# Substitutions in a minibinder against a cupin type-2 domain-containing protein

Target sequence: MCAGLAACPPRTGYLACHRHTQAEIYYITAGSGVVVIDGTEHVVSKGAVVFIPGDAEHGVRNEGEESLEWFYVFPTAGFGDVVYRFSRETKL

Starting minibinder: MEFIKTLAEMLSFFADGTTLKERMYLIRDGNRDYQVLVQVDSKGNVRVQIIAPDISDSLYQRLKRKAIEEYLQ

Folding the sequences together gives this model.
Amino acid sequence: MCAGLAACPPRTGYLACHRHTQAEIYYITAGSGVVVIDGTEHVVSKGAVVFIPGDAEHGVRNEGEESLEWFYVFPTAGFGDVVYRFSRETKL
Amino acid sequence: MEFIKTLAEMLSFFADGTTLKERMYLIRDGNRDYQVLVQVDSKGNVRVQIIAPDISDSLYQRLKRKAIEEYLQ
Repeated sequence: MCAGLAACPPRTGYLACHRHTQAEIYYITAGSGVVVIDGTEHVVSKGAVVFIPGDAEHGVRNEGEESLEWFYVFPTAGFGDVVYRFSRETKL
Repeated sequence: MEFIKTLAEMLSFFADGTTLKERMYLIRDGNRDYQVLVQVDSKGNVRVQIIAPDISDSLYQRLKRKAIEEYLQ
């Protein structure tokens, strides 16, 4: 298991859509933004709880004026297991 | 090659007491922007992933070096 804190800065914050086998929970601690799960956009704000099923495509976008911040938890053994699989790569 | 901005940052705490710091950077090379994930754990292990198909080994190493330089500042 791991737990952590994440931030997407105002206006520019973006966590690219990716997947991993572990299911994950986000708890939004500050700001507002969008969590994308399997292509579906979910508007979130402080206090929202988001469940991300295992292997679901997900990402985060912050186009707002405040930092979007969240606590997350997911089962993992450590650094070797935290390898992101990205579904859409940056256009070359 | 130019660092543009930090897109996201994360700090994870594992059950064994180790930690992982992650930063997603936007880095520009010419007219192309690359999203680069830098992962550094509390034991000093480093992983760099670049969100781009079919980049050359040379470009990969240049982006990795730039991202690590930015991380270390």

All structures and changes in binding described here were predicted by computation, and none was checked by experiment.

## Round 1: F14L

F14L, in the binder's first strand, was predicted to leave binding about the same and was not kept. The phenylalanine had rested against target C2, T76, G78 and V82, whereas the smaller leucine reached only C2 and G78. The ring's extra reach apparently added little.

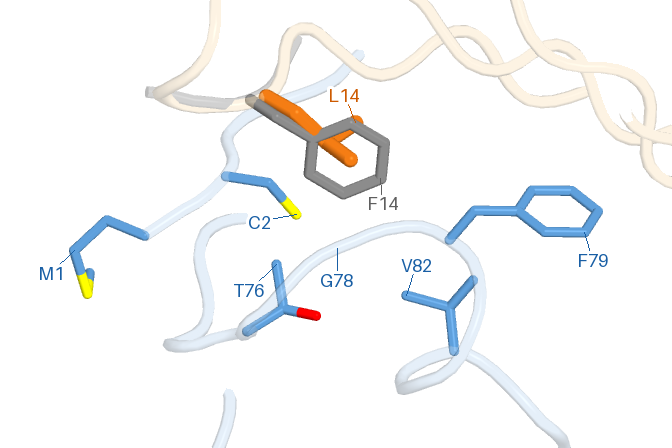
F14L near target C2, T76, G78 and V82, with the old side chain in gray, the new one in orange and target residues in blue. Throughout, dashed lines are the polar contacts of just the one model drawn; the discussion ignores those that don't recur across predictions.

## Round 2: I51L

Predicted binding hardly moved with I51L, in the fourth strand, so isoleucine stayed. Both isomers lay against target A16 and F86, suggesting that this nonpolar patch accepted either branching pattern.

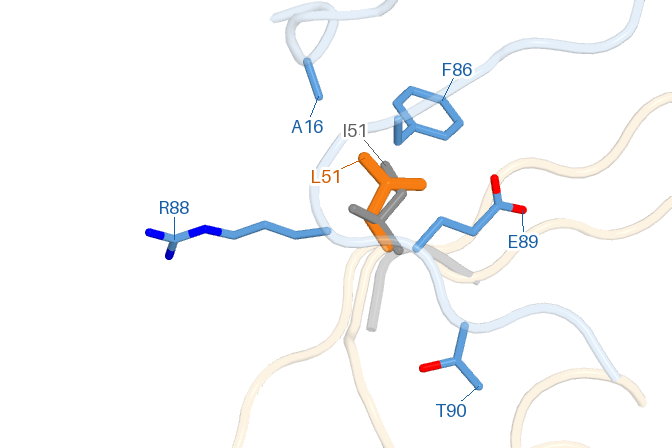
I51L beside target A16 and F86.

## Round 3: Q49I

Q49I, also in the fourth strand, made no clear difference to predicted binding and was set aside. Isoleucine preserved the contact with target F86 but could not form glutamine's hydrogen bond to the backbone of target Y84. That bond may have been dispensable, or offset by shifts in packing elsewhere.

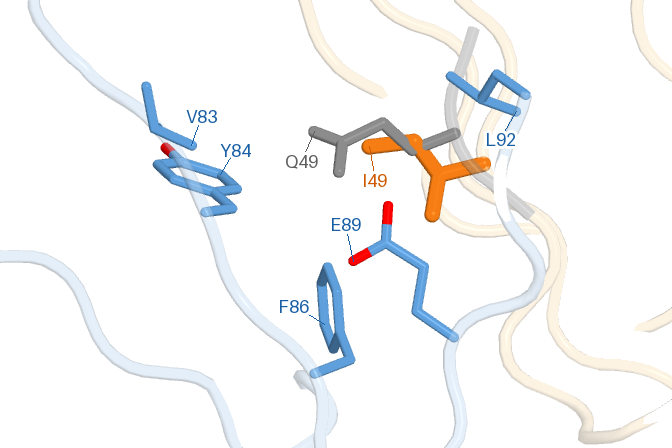
Q49I with target Y84 and F86.

## Round 4: Q35E

Q35E, in the third strand, was predicted to boost binding. Glutamine had simply leaned on target Y14. Glutamate, similar in shape but negatively charged, held that contact while adding a hydrogen bond to Y14 and a salt bridge with target R88. These polar partners probably explained the gain, and the variant became the best design so far.

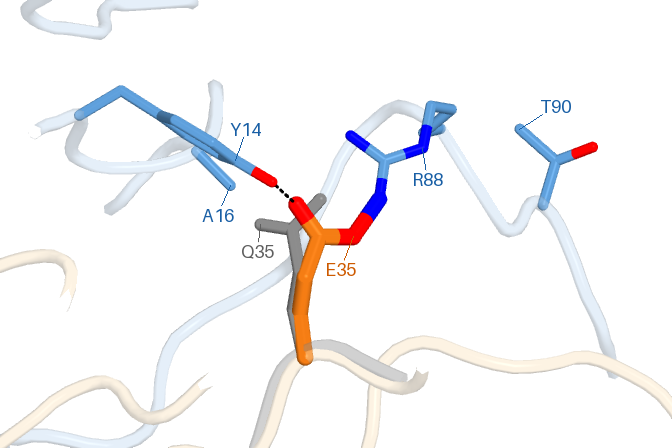
Q35E with target Y14 and R88.

## Round 5: E35R/R47I

The E35R/R47I variant was predicted to bind more weakly than the best design so far and was dropped. Arginine at binder position 35 still touched target Y14 but gave up the hydrogen bond and the salt bridge with target R88, whose charge it now shared.

In the fourth strand, R47 had donated hydrogen bonds to the backbone of target F79 and V82 and lain against F79 and V83. Isoleucine retained only the F79 packing. Either substitution could have caused the decline.

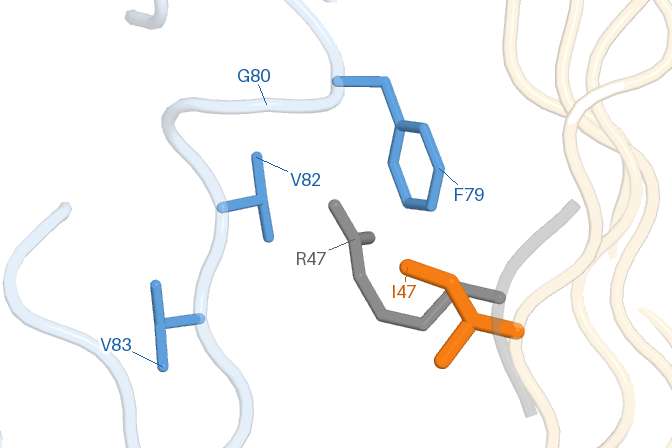
R47I with target F79, V82 and V83.

## Round 6: A8V

With A8V, in the first strand, the binder was predicted to bind more tightly. Alanine had only grazed the nearby target surface, while valine settled against target C8, Y14 and L15. Its added methyl groups seemed to fill spare room in a largely nonpolar site. A8V joined Q35E in the best design so far.

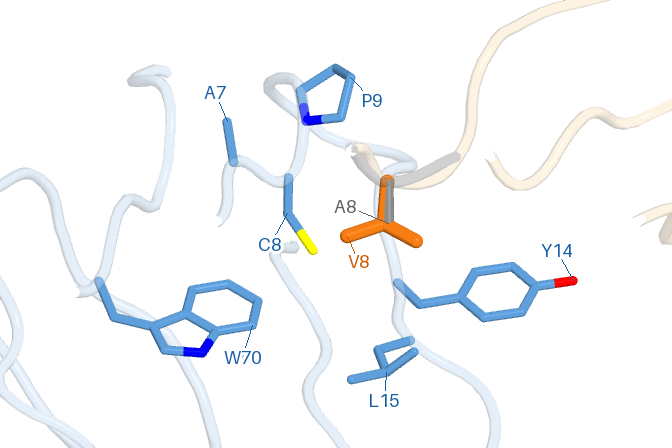
A8V among target C8, Y14 and L15.

## Round 7: I50W

I50W, in the fourth strand, was predicted to diminish binding and was not carried forward. The backbone of I50 had been hydrogen-bonded to that of target K91. Tryptophan lost this link and only brushed target F86, and the salt bridge from binder E35 to target R88 also disappeared. The bulky ring may have displaced the target's C-terminal tail.

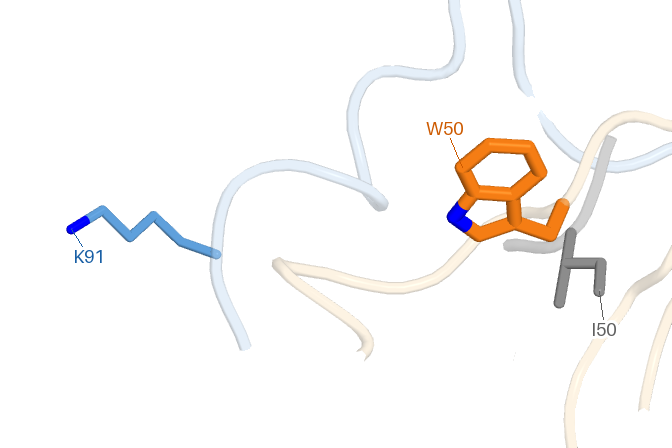
I50W near target K91.

## Round 8: E9K/R47D

Weaker binding was predicted for E9K/R47D, and neither substitution was kept. Lysine at position 9, in the first strand, preserved the backbone hydrogen bond with target A7. The short, acidic aspartate at 47 made no lasting target contact, giving up arginine's hydrogen bonds and its packing with target F79, V83 and L92. Binder Q39 also lost its bond to the backbone of target V82. The contacts pointed to position 47, although the pair did not isolate it.

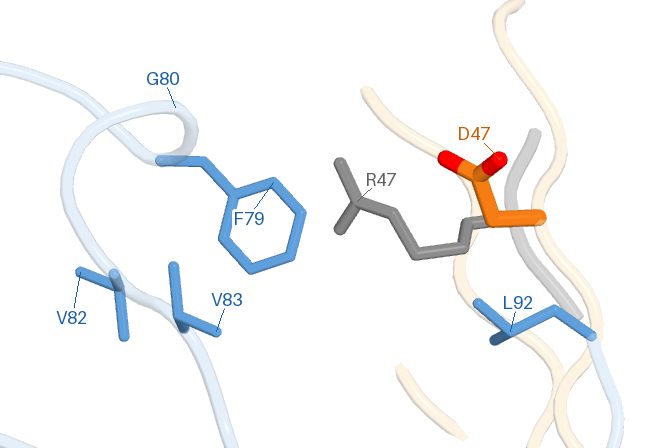
R47D with target F79, V82, V83 and L92.

## Round 9: L11E/L37F

Together, L11E and L37F were predicted to boost binding, and both entered the best design so far. In the first strand, glutamate at 11 made the same backbone hydrogen bonds to target L5 and Y72 as leucine had. In the third, phenylalanine at 37 met target Y84 and F86, again as leucine had. An aromatic ring might fit those aromatic neighbors more snugly, but the contacts did not explain the gain, and neither substitution could be credited alone.

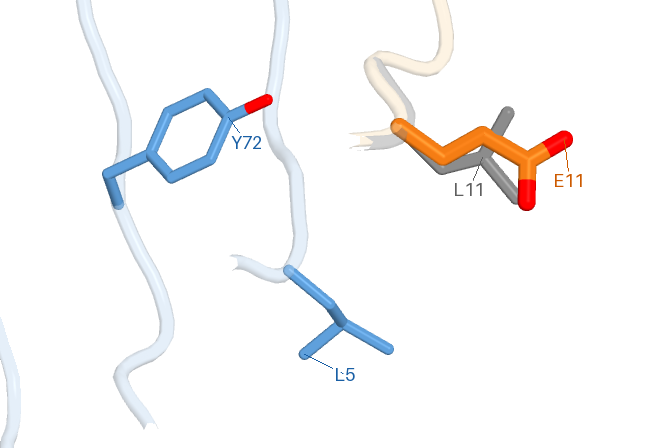
L11E with target L5 and Y72.

## Round 10: A52I/D54L

A52I/D54L, in the loop after the fourth strand, was predicted to diminish binding sharply and was discarded. A52 had shared a backbone hydrogen bond with target E89, while D54 had sat near that residue's like charge. Neither replacement stayed in contact with the target, and binder I50 and I55 both lost hold of target K91. Any relief from charge repulsion was apparently outweighed by a looser grip on the tail.

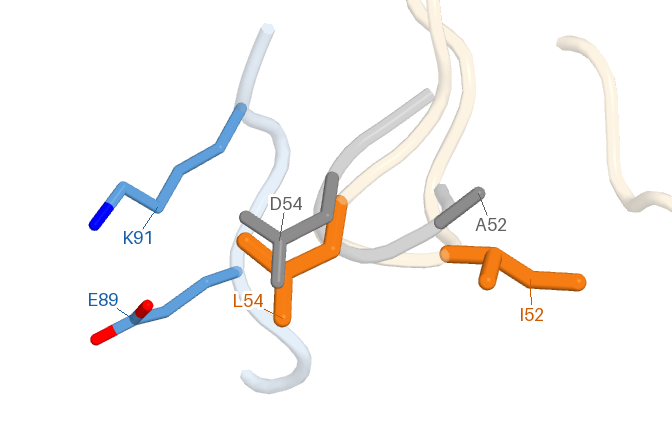
A52I/D54L near target E89 and K91.

## Round 11: E70R

E70R, in the binder's helix, left predicted binding essentially unchanged and was not adopted. Neither side chain made a persistent contact with the target, which was probably why reversing the charge mattered so little.

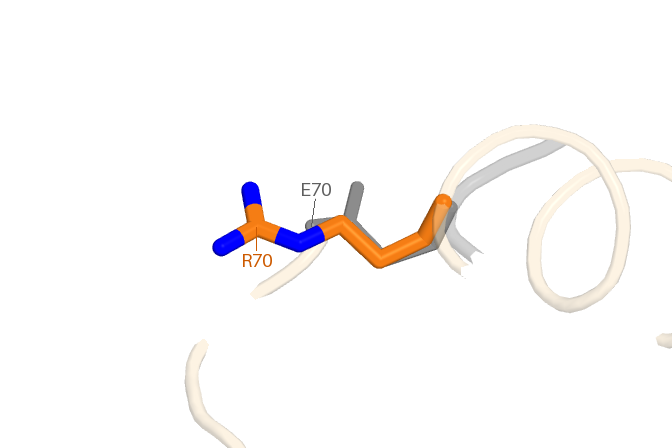
E70R, with no target residue close enough to be drawn.

## Round 12: E9R

The E9R variant was predicted to bind about as tightly as the best design so far, so glutamate remained. Arginine kept the backbone hydrogen bond to target A7 and added some packing there. This position seemed to work through its main chain, and its tolerance of a positive charge further implicated R47D in round 8.

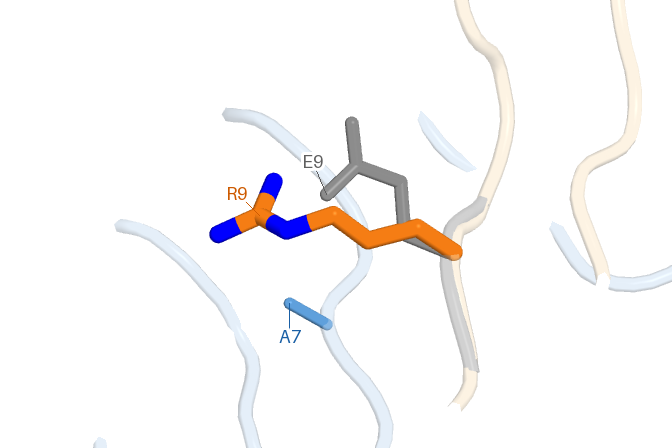
E9R beside target A7.

## Round 13: V8R

Much weaker binding was predicted for V8R, and valine was retained. Arginine still touched target C8 and L15 and gained a hydrogen bond to target Y84, but lost the packing against target Y14. Nearby, binder M10 parted from target L15, and binder E11 lost its backbone hydrogen bond to target Y72. A long, charged side chain in this nonpolar site probably disturbed its neighbors more than the new bond could repay.

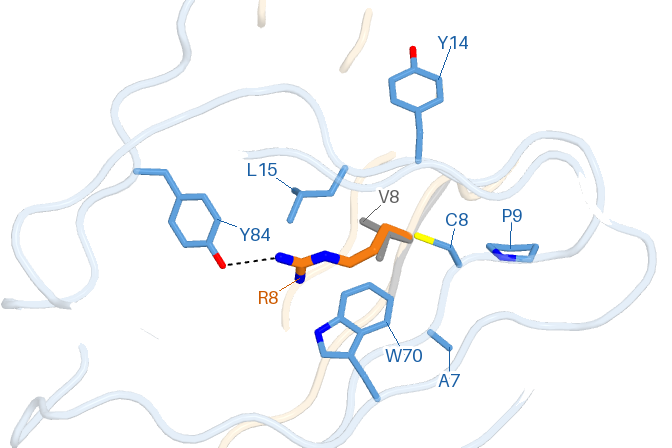
V8R among target C8, Y14, L15 and Y84.

## Round 14: E11D/I50L

E11D/I50L was predicted to diminish binding and was not kept. Aspartate at 11 preserved the backbone hydrogen bonds to target L5 and Y72, and leucine at 50 preserved the one to target K91, so the contacts offered no explanation. Both replacements generally favor strands less than the residues they displaced, which may have mattered.

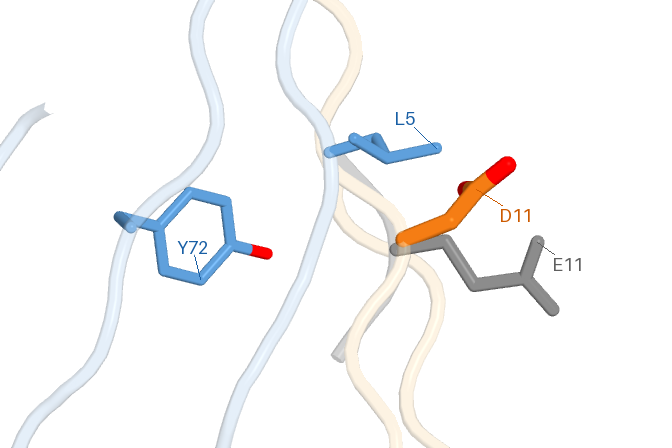
E11D with target L5 and Y72.

## Round 15: V8L/M24S

V8L/M24S had little effect on predicted binding, and the best design so far stood. Leucine at 8 touched target L15 but no longer C8 or Y14. In the second strand, the small serine at 24 lost methionine's contact with target F86. The contacts did not show why these losses were tolerated, though leucine, unlike arginine, kept position 8 nonpolar.

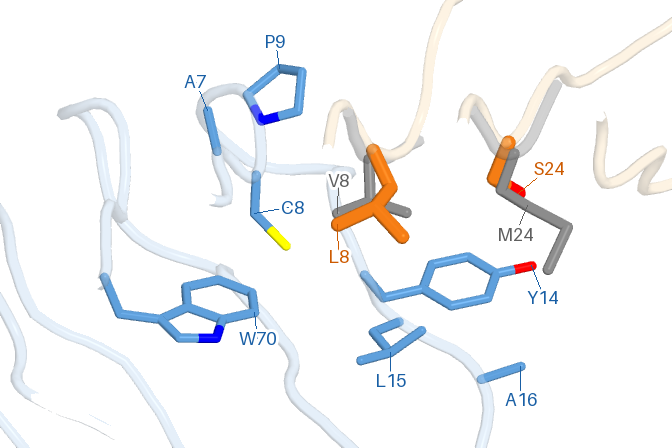
V8L/M24S with target C8, Y14, L15 and A16.

## Round 16: R47M

With R47M, the binder was predicted to bind more weakly, so arginine stayed. Methionine still lay against target F79, but lost the packing with target V83 and L92 and could not donate hydrogen bonds to the backbone of F79 and V82. As with isoleucine and aspartate here, binder Q39 also lost its bond to target V82. This lone substitution suggested that arginine's polar tip helped hold the region together.

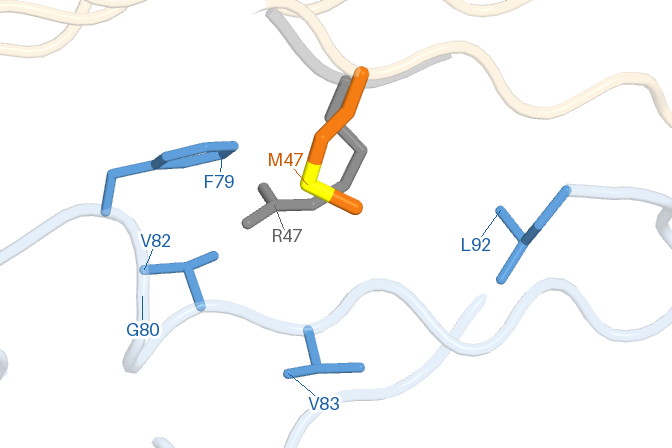
R47M with target F79, V82, V83 and L92.

## The final design

The best design overall came from round 9 and carried A8V/L11E/Q35E/L37F. It was predicted to bind far more tightly than the starting design, with a confidently modelled interface.

Final sequence: MEFIKTLVEMESFFADGTTLKERMYLIRDGNRDYEVFVQVDSKGNVRVQIIAPDISDSLYQRLKRKAIEEYLQ

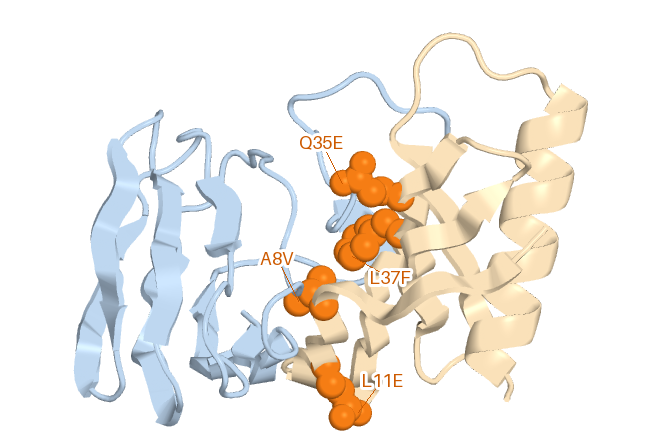
The whole final complex, with the target in pale blue, the binder in pale orange and side chains that differ from the start as orange spheres.

## What this target wants from a binder

The predictions favor a first strand whose backbone pairs with the target's N-terminal segment through binder positions 9, 11, 13 and 15, with binder M10 and S12 meeting target Y72. Position 8 suits a compact nonpolar side chain such as valine against target C8, Y14 and L15.

Across the sheet, they favor glutamate at binder position 35 for target Y14 and R88, and arginine at 47 for the backbone of target F79 and V82. Phenylalanine at 37, against target Y84 and F86, was favored together with glutamate at 11. Keeping binder I50, A52 and D54 appears to preserve the hold on target E89 and K91.

The predictions argue against arginine at binder position 8, tryptophan at 50, replacing R47, and the pairs A52I/D54L and E11D/I50L. Positions 9, 14, 49, 51 and 70 tolerated the single substitutions tried, without a predicted gain.